# Fitting an antibody to a HicA family toxin

The target is an addiction module toxin of the HicA family, from Bacteroidota, and the binder is an antibody Fv.

Target sequence: MKSSELYRLLTRDGWYKIAHTGSHIKLAHATKKALTRSGYLEFPLHGSAEVGKGLAAVLLKQAGLK

Starting design: VH: EVQLVQSGAEVKKPGASVKVSCKASGYSITSHFTHWVRQAPGQGLEWIGGIDLKNDYTIYRRKFQGRVTMTADTSTSTVYMELSSLRSEDTAVYYCARQYGSRYDYWGQGTLVTVSS VL: DVQVTQSPSSLSASVGDRVTITCRSSQSTHSEGKPYYVSWYLHKPGKAPQLLIYEETERASGVPDRFSGSGSGTDFTLTISSLQPEDFATYYCMQSELPVATFGQGTKVEIK

Backbone model:
């Protein structure tokens, strides 16, 4: 899955960039918290790079989309 | 039924402050990002900023940074926008809007703020 | 900062006309890792803005199918296939990288 496609799935649900940390961005949601220790999603900032199936599934699960 | 009801029109002198309220019903203000948008006479819509109460997060358009403050009172289901150091070019209709996903699906009726000497 | 430019600034039309409004952004909606969303709003004097189109092409609930959105990259179009009396208004595109948003300057659609 393309990084940009996954990011669009998350932001379409209402996840927004609350902070930018190095090679990652921190995503927050006004309605819910991510299933992570911090309550935020940590999204790797890669342009057209591919996201592995394992990482994509983890991020979608953490976002409550799987 | 989702509804946003704003406070009434205000007339202010230059250098004063104004605080506009936006009372929400039919949803929780802690569950949606609330945005503020204005329209000056003869001008288009202009995004001012927004507040996310769940994450205790505010963000403002750079030109308003330092003059705008967004707050809320969850017990009255009300979001506020305060604009200070008013100038005549701040004369506008101010709107609150609820974010859903990537869109603004419900809007307040607008509040006219007139700044005149 | 993202710049959003609409064209035309105004137009005159008759009921039944096909109306096309364009929106150009200084940044692509599908930039790597930074998607921008385009939505369209209708605004009448004394009324709140009304959402018409979101995510470039999706009609909002209750919006008639004469309204359609298209485009990609930096160029977007709102089309009204057959203008109705209630459609005389100002139309705005909005580009958003959540949570920040930028409106176009608007397109006023007037009765001929």
């Amino acid at each position: 899955m393309k990084s940009s496609e996954l990011y669009r799935l998350l932001t379409r649900d209402g996840w927004y960039k609350i902070a930018h940390t190095g090679s990652h961005i921190k995503l927050a949601h006004a309605t819910k918290k991510a299933l992570t220790r911090s309550g935020y999603l940590e999204f790797p900032l890669h342009g057209s790079a591919e996201v592995g199936k394992g990482l994509a599934a983890v991020l979608l699960k953490q976002a409550g989309l799987k | 039924e989702v509804q946003l009801v704003q406070s009434g029109a205000e007339v202010k002198k230059p250098g004063a402050s104004v605080k506009v309220s936006c009372k929400a019903s039919g949803y929780s203000i802690t569950s949606h990002f609330t945005h503020w948008v204005r329209q000056a006479p003869g001008q288009g819509l202009e995004w001012i900023g927004g507040i996310d109460l769940k994450n205790d997060y505010t963000i403002y358009r750079r030109k308003f940074q330092g003059r705008v403050t967004m707050t809320a009172d969850t017990s009255t289901s009300t979001v506020y926008m305060e604009l200070s150091s008013l100038r005549s070019e701040d004369t506008a209709v101010y709107y609150c809007a609820r974010q859903y996903g990537s869109r603004y699906d419900y809007w307040g009726q607008g509040t006219l703020v007139t700044v005149s000497s | 900062d993202v710049q959003v430019t609409q064209s035309p600034s105004s137009l005159s039309a008759s009921v039944g006309d096909r109306v096309t409004i364009t929106c150009r952004s200084s940044q692509s909606t599908h930039s790597e890792g930074k998607p921008y969303y385009v939505s369209w709003y209708l605004h009448k004097p004394g009324k709140a803005p009304q959402l018409l189109i979101y995510e470039e092409t999706e009609r909002a609930s209750g919006v008639p199918d004469r309204f359609s959105g298209s485009g990609s990259g930096t160029d977007f179009t709102l089309t009204i296939s057959s203008l109705q009396p209630e459609d005389f208004a100002t139309y705005y595109c909005m580009q958003s990288e959540l949570p920040v948003a930028t409106f176009g300057q608007g397109t006023k659609v007037e009765i001929k």

Every structure here is a computer prediction, and every outcome comes from scoring the modelled interface, with nothing measured. Antibody residues are marked VH or VL and numbered sequentially along each chain.

The starting design spans a helix, a strand and a loop of the toxin. On the helix, VL P35 and VL Y37 cover toxin Y7, R8 and T11, while VL E55 and VL E56 form salt bridges with toxin R12 and R8, respectively. On the strand, toxin Y16 is surrounded by VH F33, D52 and Y57 and by VL L98 and P99. CDR-H1 and CDR-H2 meet the toxin loop from H29 to K32. Each mutant is compared with the parent, meaning the best design so far.

Mutant 1. VH D52→L weakens predicted binding. This CDR-H2 aspartate hydrogen-bonds to toxin Y16 and rests against both Y16 and A30. Leucine cannot make that bond, a plausible reason for the loss, though the mutant's placement is too uncertain to show new contacts.

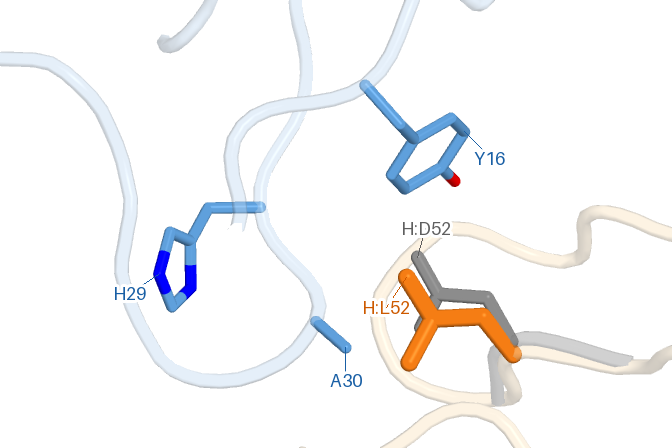
VH D52→L overlaid on the parent's pose, with the old side chain gray, the new one orange, and toxin Y16, H29 and A30 blue. Throughout, dashed lines are the polar contacts of just the one model drawn; only those that persist from model to model count as bonds in the text.

Mutant 2. VH H32→G also scores below the parent. The CDR-H1 histidine only grazes toxin A30, and the mutant has no reliable pose, so contacts explain little. Glycine may loosen the loop that holds VH S31 and VH F33 against the toxin.

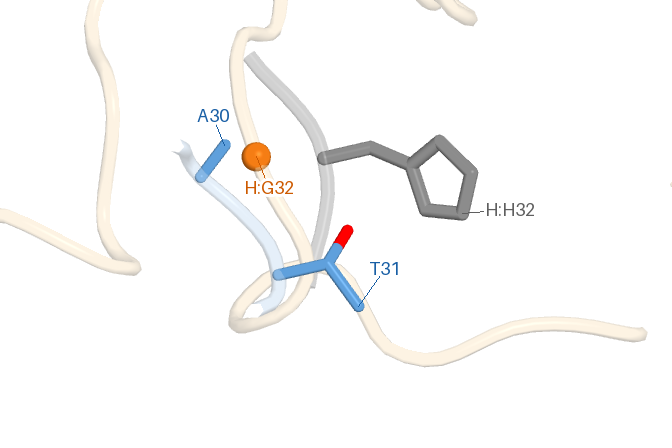
VH H32→G on the parent's pose, beside toxin A30 and T31.

Mutant 3. VL L98→Q is expected to reduce affinity. The CDR-L3 leucine lies against toxin T11 and Y16. Polar glutamine may be a poorer partner for their methyl group and aromatic ring, but the model cannot place this mutant with confidence.

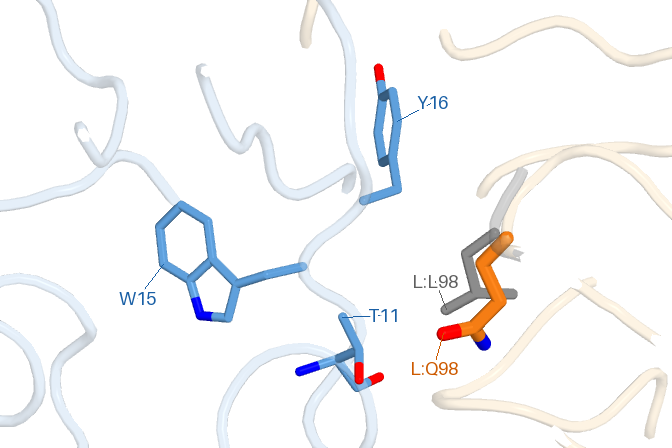
VL L98→Q on the parent's pose, with toxin T11, W15 and Y16.

Mutant 4. With VL L98→Y, predicted binding is far weaker. Again no dependable pose emerges. Tyrosine may be too bulky for the leucine's place beside toxin T11 and Y16, and the two substitutions together suggest a preference for a modest, nonpolar side chain.

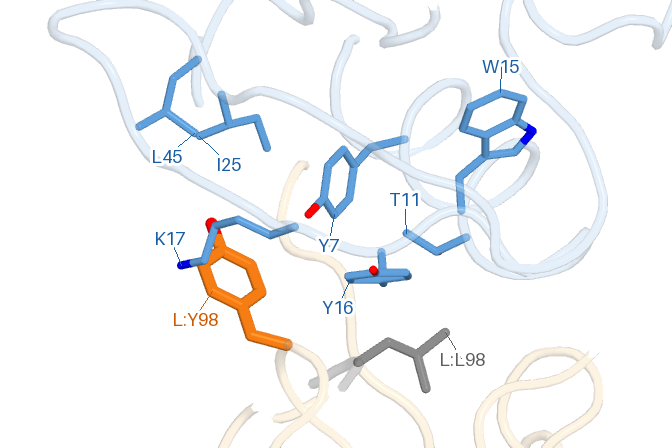
VL L98→Y on the parent's pose, among toxin residues including Y7, T11, W15 and Y16.

Mutant 5. VL P99→R scores far below the parent. Proline sits against toxin Y16 and restricts the CDR-L3 backbone. A long, charged arginine probably sacrifices both the fit and the stiffness, although how this mutant would dock is unclear.

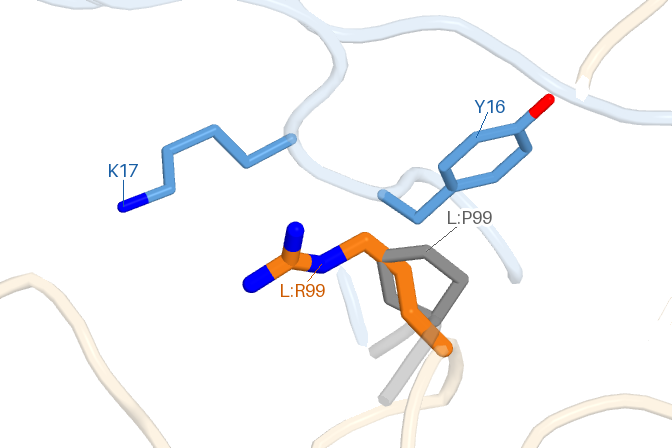
VL P99→R near toxin Y16 and K17.

Mutant 6. VH S102→T makes predicted binding much stronger, and this mutant becomes the parent. The CDR-H3 serine hardly reaches toxin R12, whereas threonine, with its extra methyl group, packs against it. Elsewhere, VH F33 gains contact with toxin A30 and VL P35 with toxin T11, while VL K34 is no longer near the like charge of toxin K17. VL L98 loses its contacts with toxin T11 and Y16. The gain may therefore reflect a resettling of the interface as well as local packing.

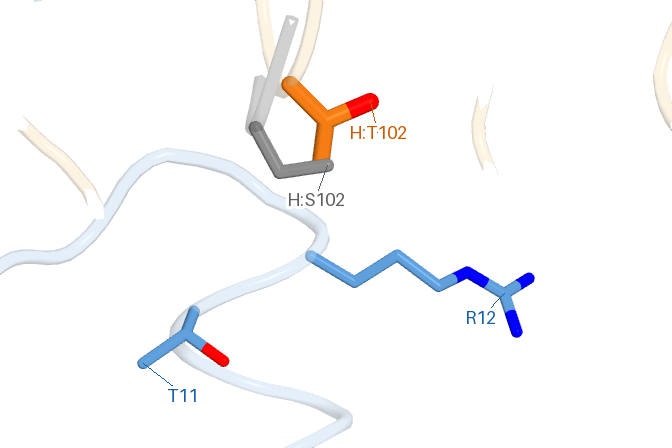
VH S102→T beside toxin T11 and R12.

Mutant 7. VH K54→F is expected to lower affinity. The CDR-H2 lysine runs along toxin A30, T31 and K32, and phenylalanine keeps these contacts and adds K33. VH N55 gains a hydrogen bond to toxin Y16, and VL E97 a salt bridge to toxin K17. However, VH S31 loses its backbone hydrogen bond to toxin T31, VH F33 leaves toxin A30, VH T102 leaves toxin R12, and VL K34 again approaches toxin K17. The ring seems to undo much of the previous resettling, and the lysine stays.

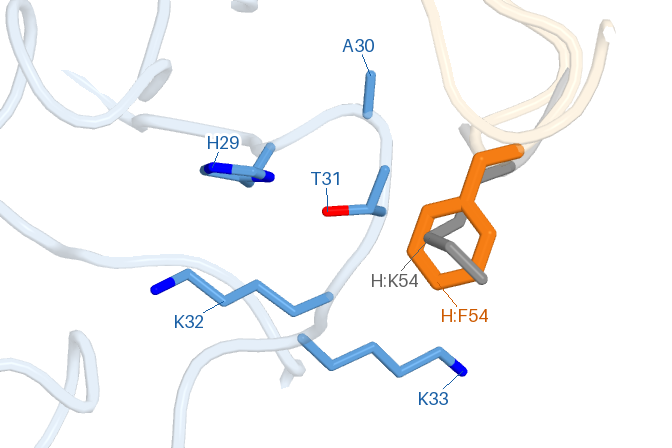
VH K54→F along the toxin loop from H29 to K33.

Mutant 8. VL E56→K leaves predicted binding about the same. The CDR-L2 glutamate's salt bridge to toxin R8 disappears, and lysine finds no lasting partner, while VL L98 picks up toxin G14. The bridge may be worth little, as is common for charge pairs open to water. The parent is unchanged.

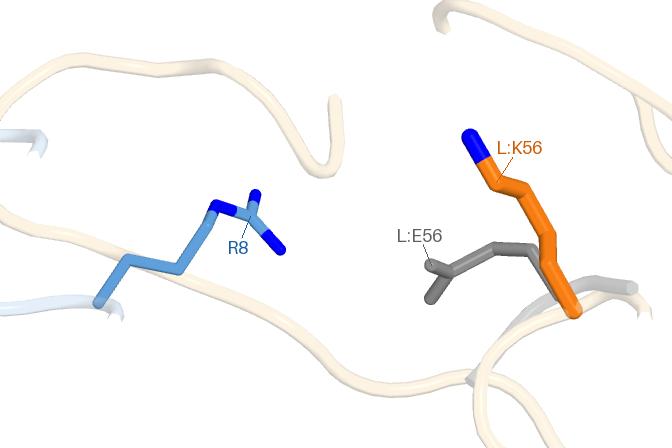
VL E56→K with toxin R8.

Mutant 9. VL E32→Y scores about level with the parent and is not kept. The CDR-L1 glutamate has no consistent contact, whereas tyrosine reaches toxin L45. This extra hydrophobic contact apparently adds little.

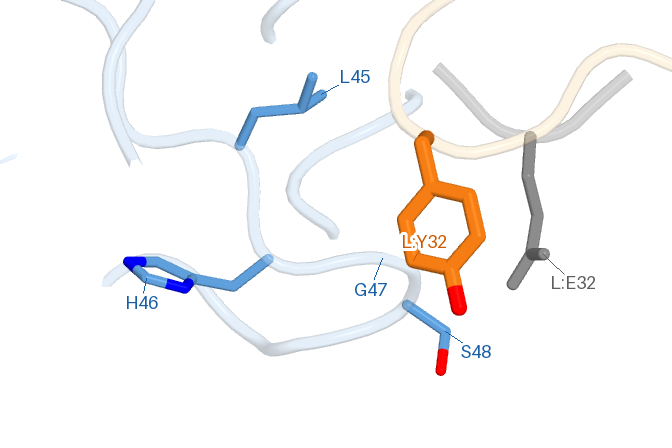
VL E32→Y near toxin L45, H46, G47 and S48.

Mutant 10. VL G33→W has little effect on expected affinity. Glycine only brushes toxin S4 and Y7, while tryptophan lies against Y7, L45 and G47 and adds a backbone hydrogen bond to Y7. The added contacts do not explain the flat result, and the glycine remains.

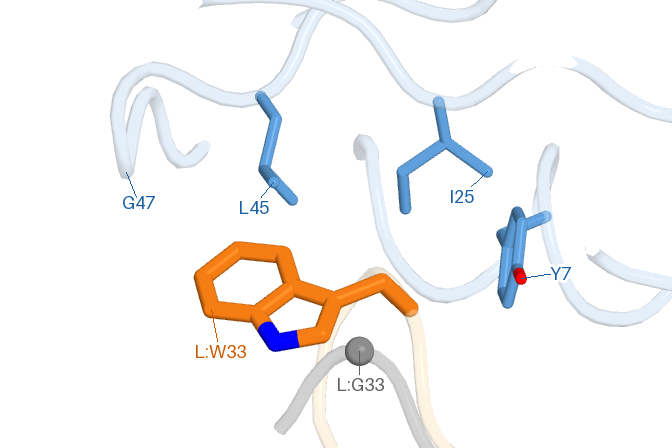
VL G33→W with toxin Y7, I25, L45 and G47.

Mutant 11. VH G101→R is expected to enhance affinity. The CDR-H3 glycine makes only glancing contact with toxin R12, D13 and G14. Arginine packs against D13 and forms a salt bridge with it, which likely outweighs the lost contact between VH F33 and toxin A30. The parent now carries VH G101→R/S102→T.

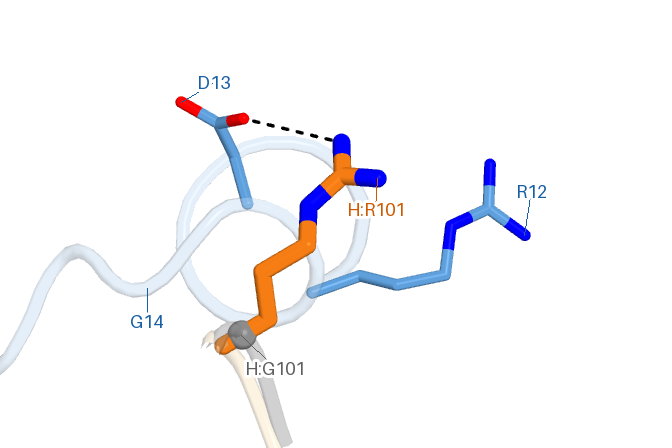
VH G101→R beside toxin R12, D13 and G14.

Mutant 12. VL G33→I scores much like the new parent and is set aside. Isoleucine replaces glycine's faint contact with toxin S4 and Y7 by packing against Y7 and F43. As with tryptophan, more hydrophobic surface here brings no clear benefit.

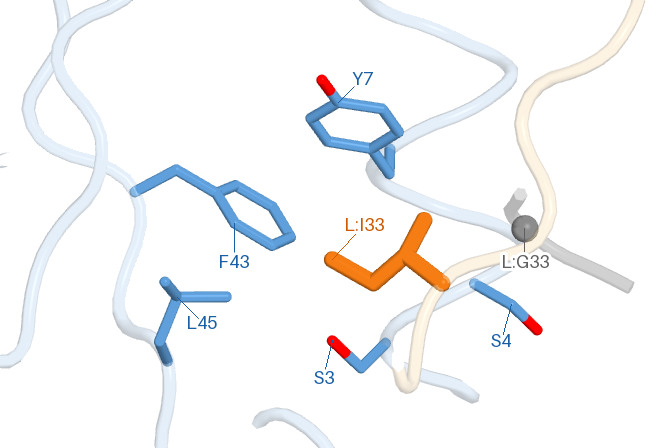
VL G33→I near toxin S4, Y7, F43 and L45, with the parent overlaid on the mutant's pose.

Mutant 13. With VH R101→K, predicted binding is essentially unchanged. Lysine still lies against toxin D13, but without arginine's salt bridge. A long, positive side chain near this aspartate may matter more than the exact pairing. The parent keeps arginine.

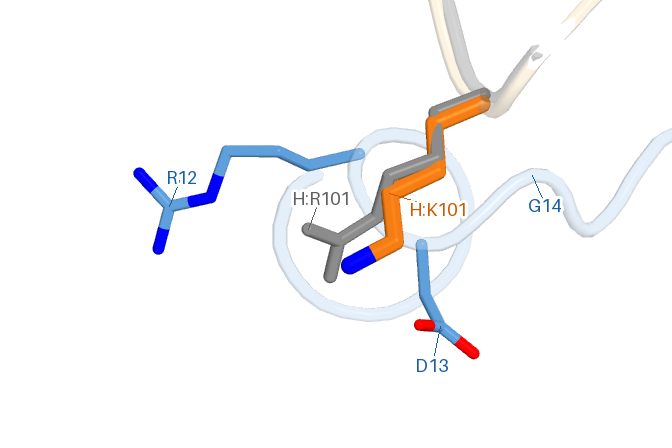
VH R101→K beside toxin R12, D13 and G14.

Mutant 14. VL Y37→W roughly matches the parent's score. The CDR-L1 tyrosine covers toxin R8, T11 and R12, hydrogen-bonding to T11 and to the backbone of both arginines. Tryptophan retains the T11 bond and the arginine packing but loses the rest. New contacts of VH F33 with toxin A30 and VL L98 with toxin G14 may compensate. Tyrosine stays.

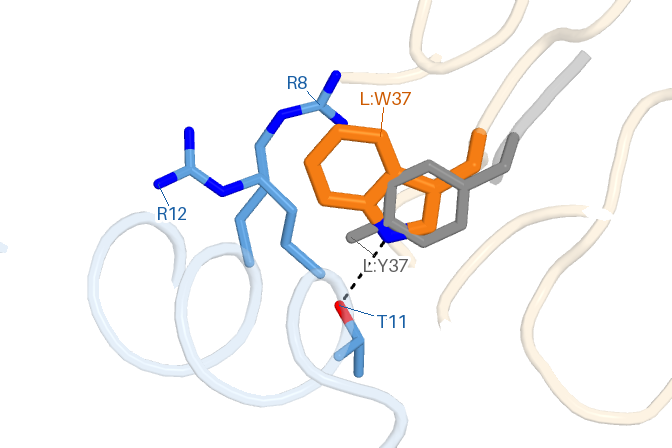
VL Y37→W against toxin R8, T11 and R12.

Mutant 15. VL E32→H makes no appreciable difference to predicted affinity and is not carried forward. In this parent the glutamate just skims toxin S4, and histidine makes no stable contact. VH N55 loses a hydrogen bond to toxin K33, at no evident cost.

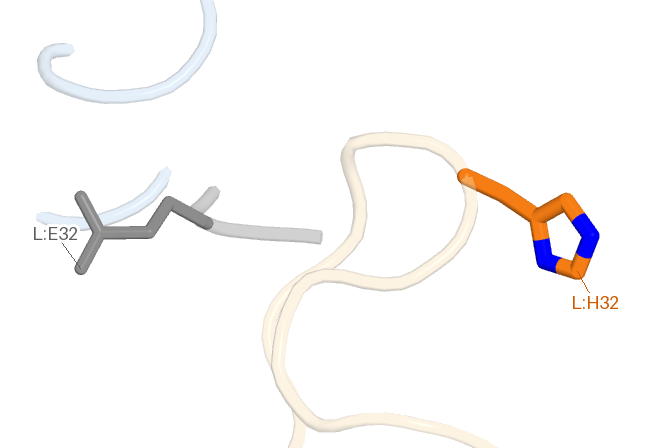
VL E32→H, with the parent overlaid on the mutant's pose.

The best design overall is mutant 11, which carries VH G101→R/S102→T. It scores far above the starting design, and its interface is predicted with confidence.

Final design: VH: EVQLVQSGAEVKKPGASVKVSCKASGYSITSHFTHWVRQAPGQGLEWIGGIDLKNDYTIYRRKFQGRVTMTADTSTSTVYMELSSLRSEDTAVYYCARQYRTRYDYWGQGTLVTVSS VL: DVQVTQSPSSLSASVGDRVTITCRSSQSTHSEGKPYYVSWYLHKPGKAPQLLIYEETERASGVPDRFSGSGSGTDFTLTISSLQPEDFATYYCMQSELPVATFGQGTKVEIK

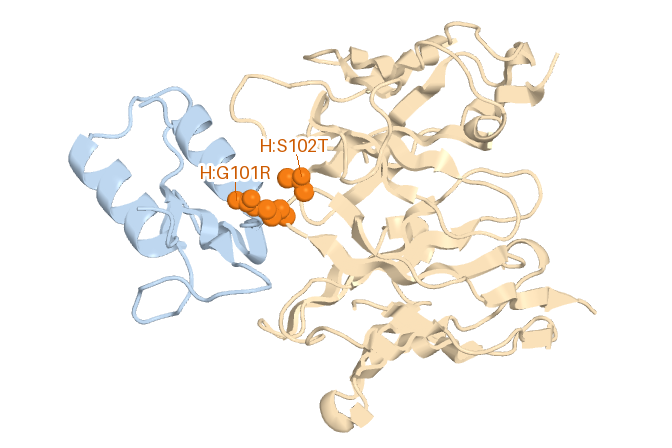
The final complex, with the toxin pale blue, the antibody pale orange, and the side chains from VH G101→R/S102→T as orange spheres.

The predictions favor a binder whose CDR-H3 engages the end of the toxin helix, with threonine at VH 102 against toxin R12 and a long, positive side chain at VH 101, arginine or lysine, against toxin D13. VL P35 and a large aromatic at VL 37 that can hydrogen-bond to toxin T11 cover more of the helix. Toxin Y16 is the other focus, enclosed by the rings of VH F33, VH Y57 and VL P99 and hydrogen-bonded by VH D52. Along the toxin loop, lysine is preferred to phenylalanine at VH 54.

The same predictions argue against replacing VH D52 with a hydrophobic residue, trimming VH H32 to glycine, or putting polar or bulky side chains at VL 98 and 99. They are largely indifferent to the substitutions tried at VL 32, 33 and 56, where a contact gained or lost says little about expected affinity.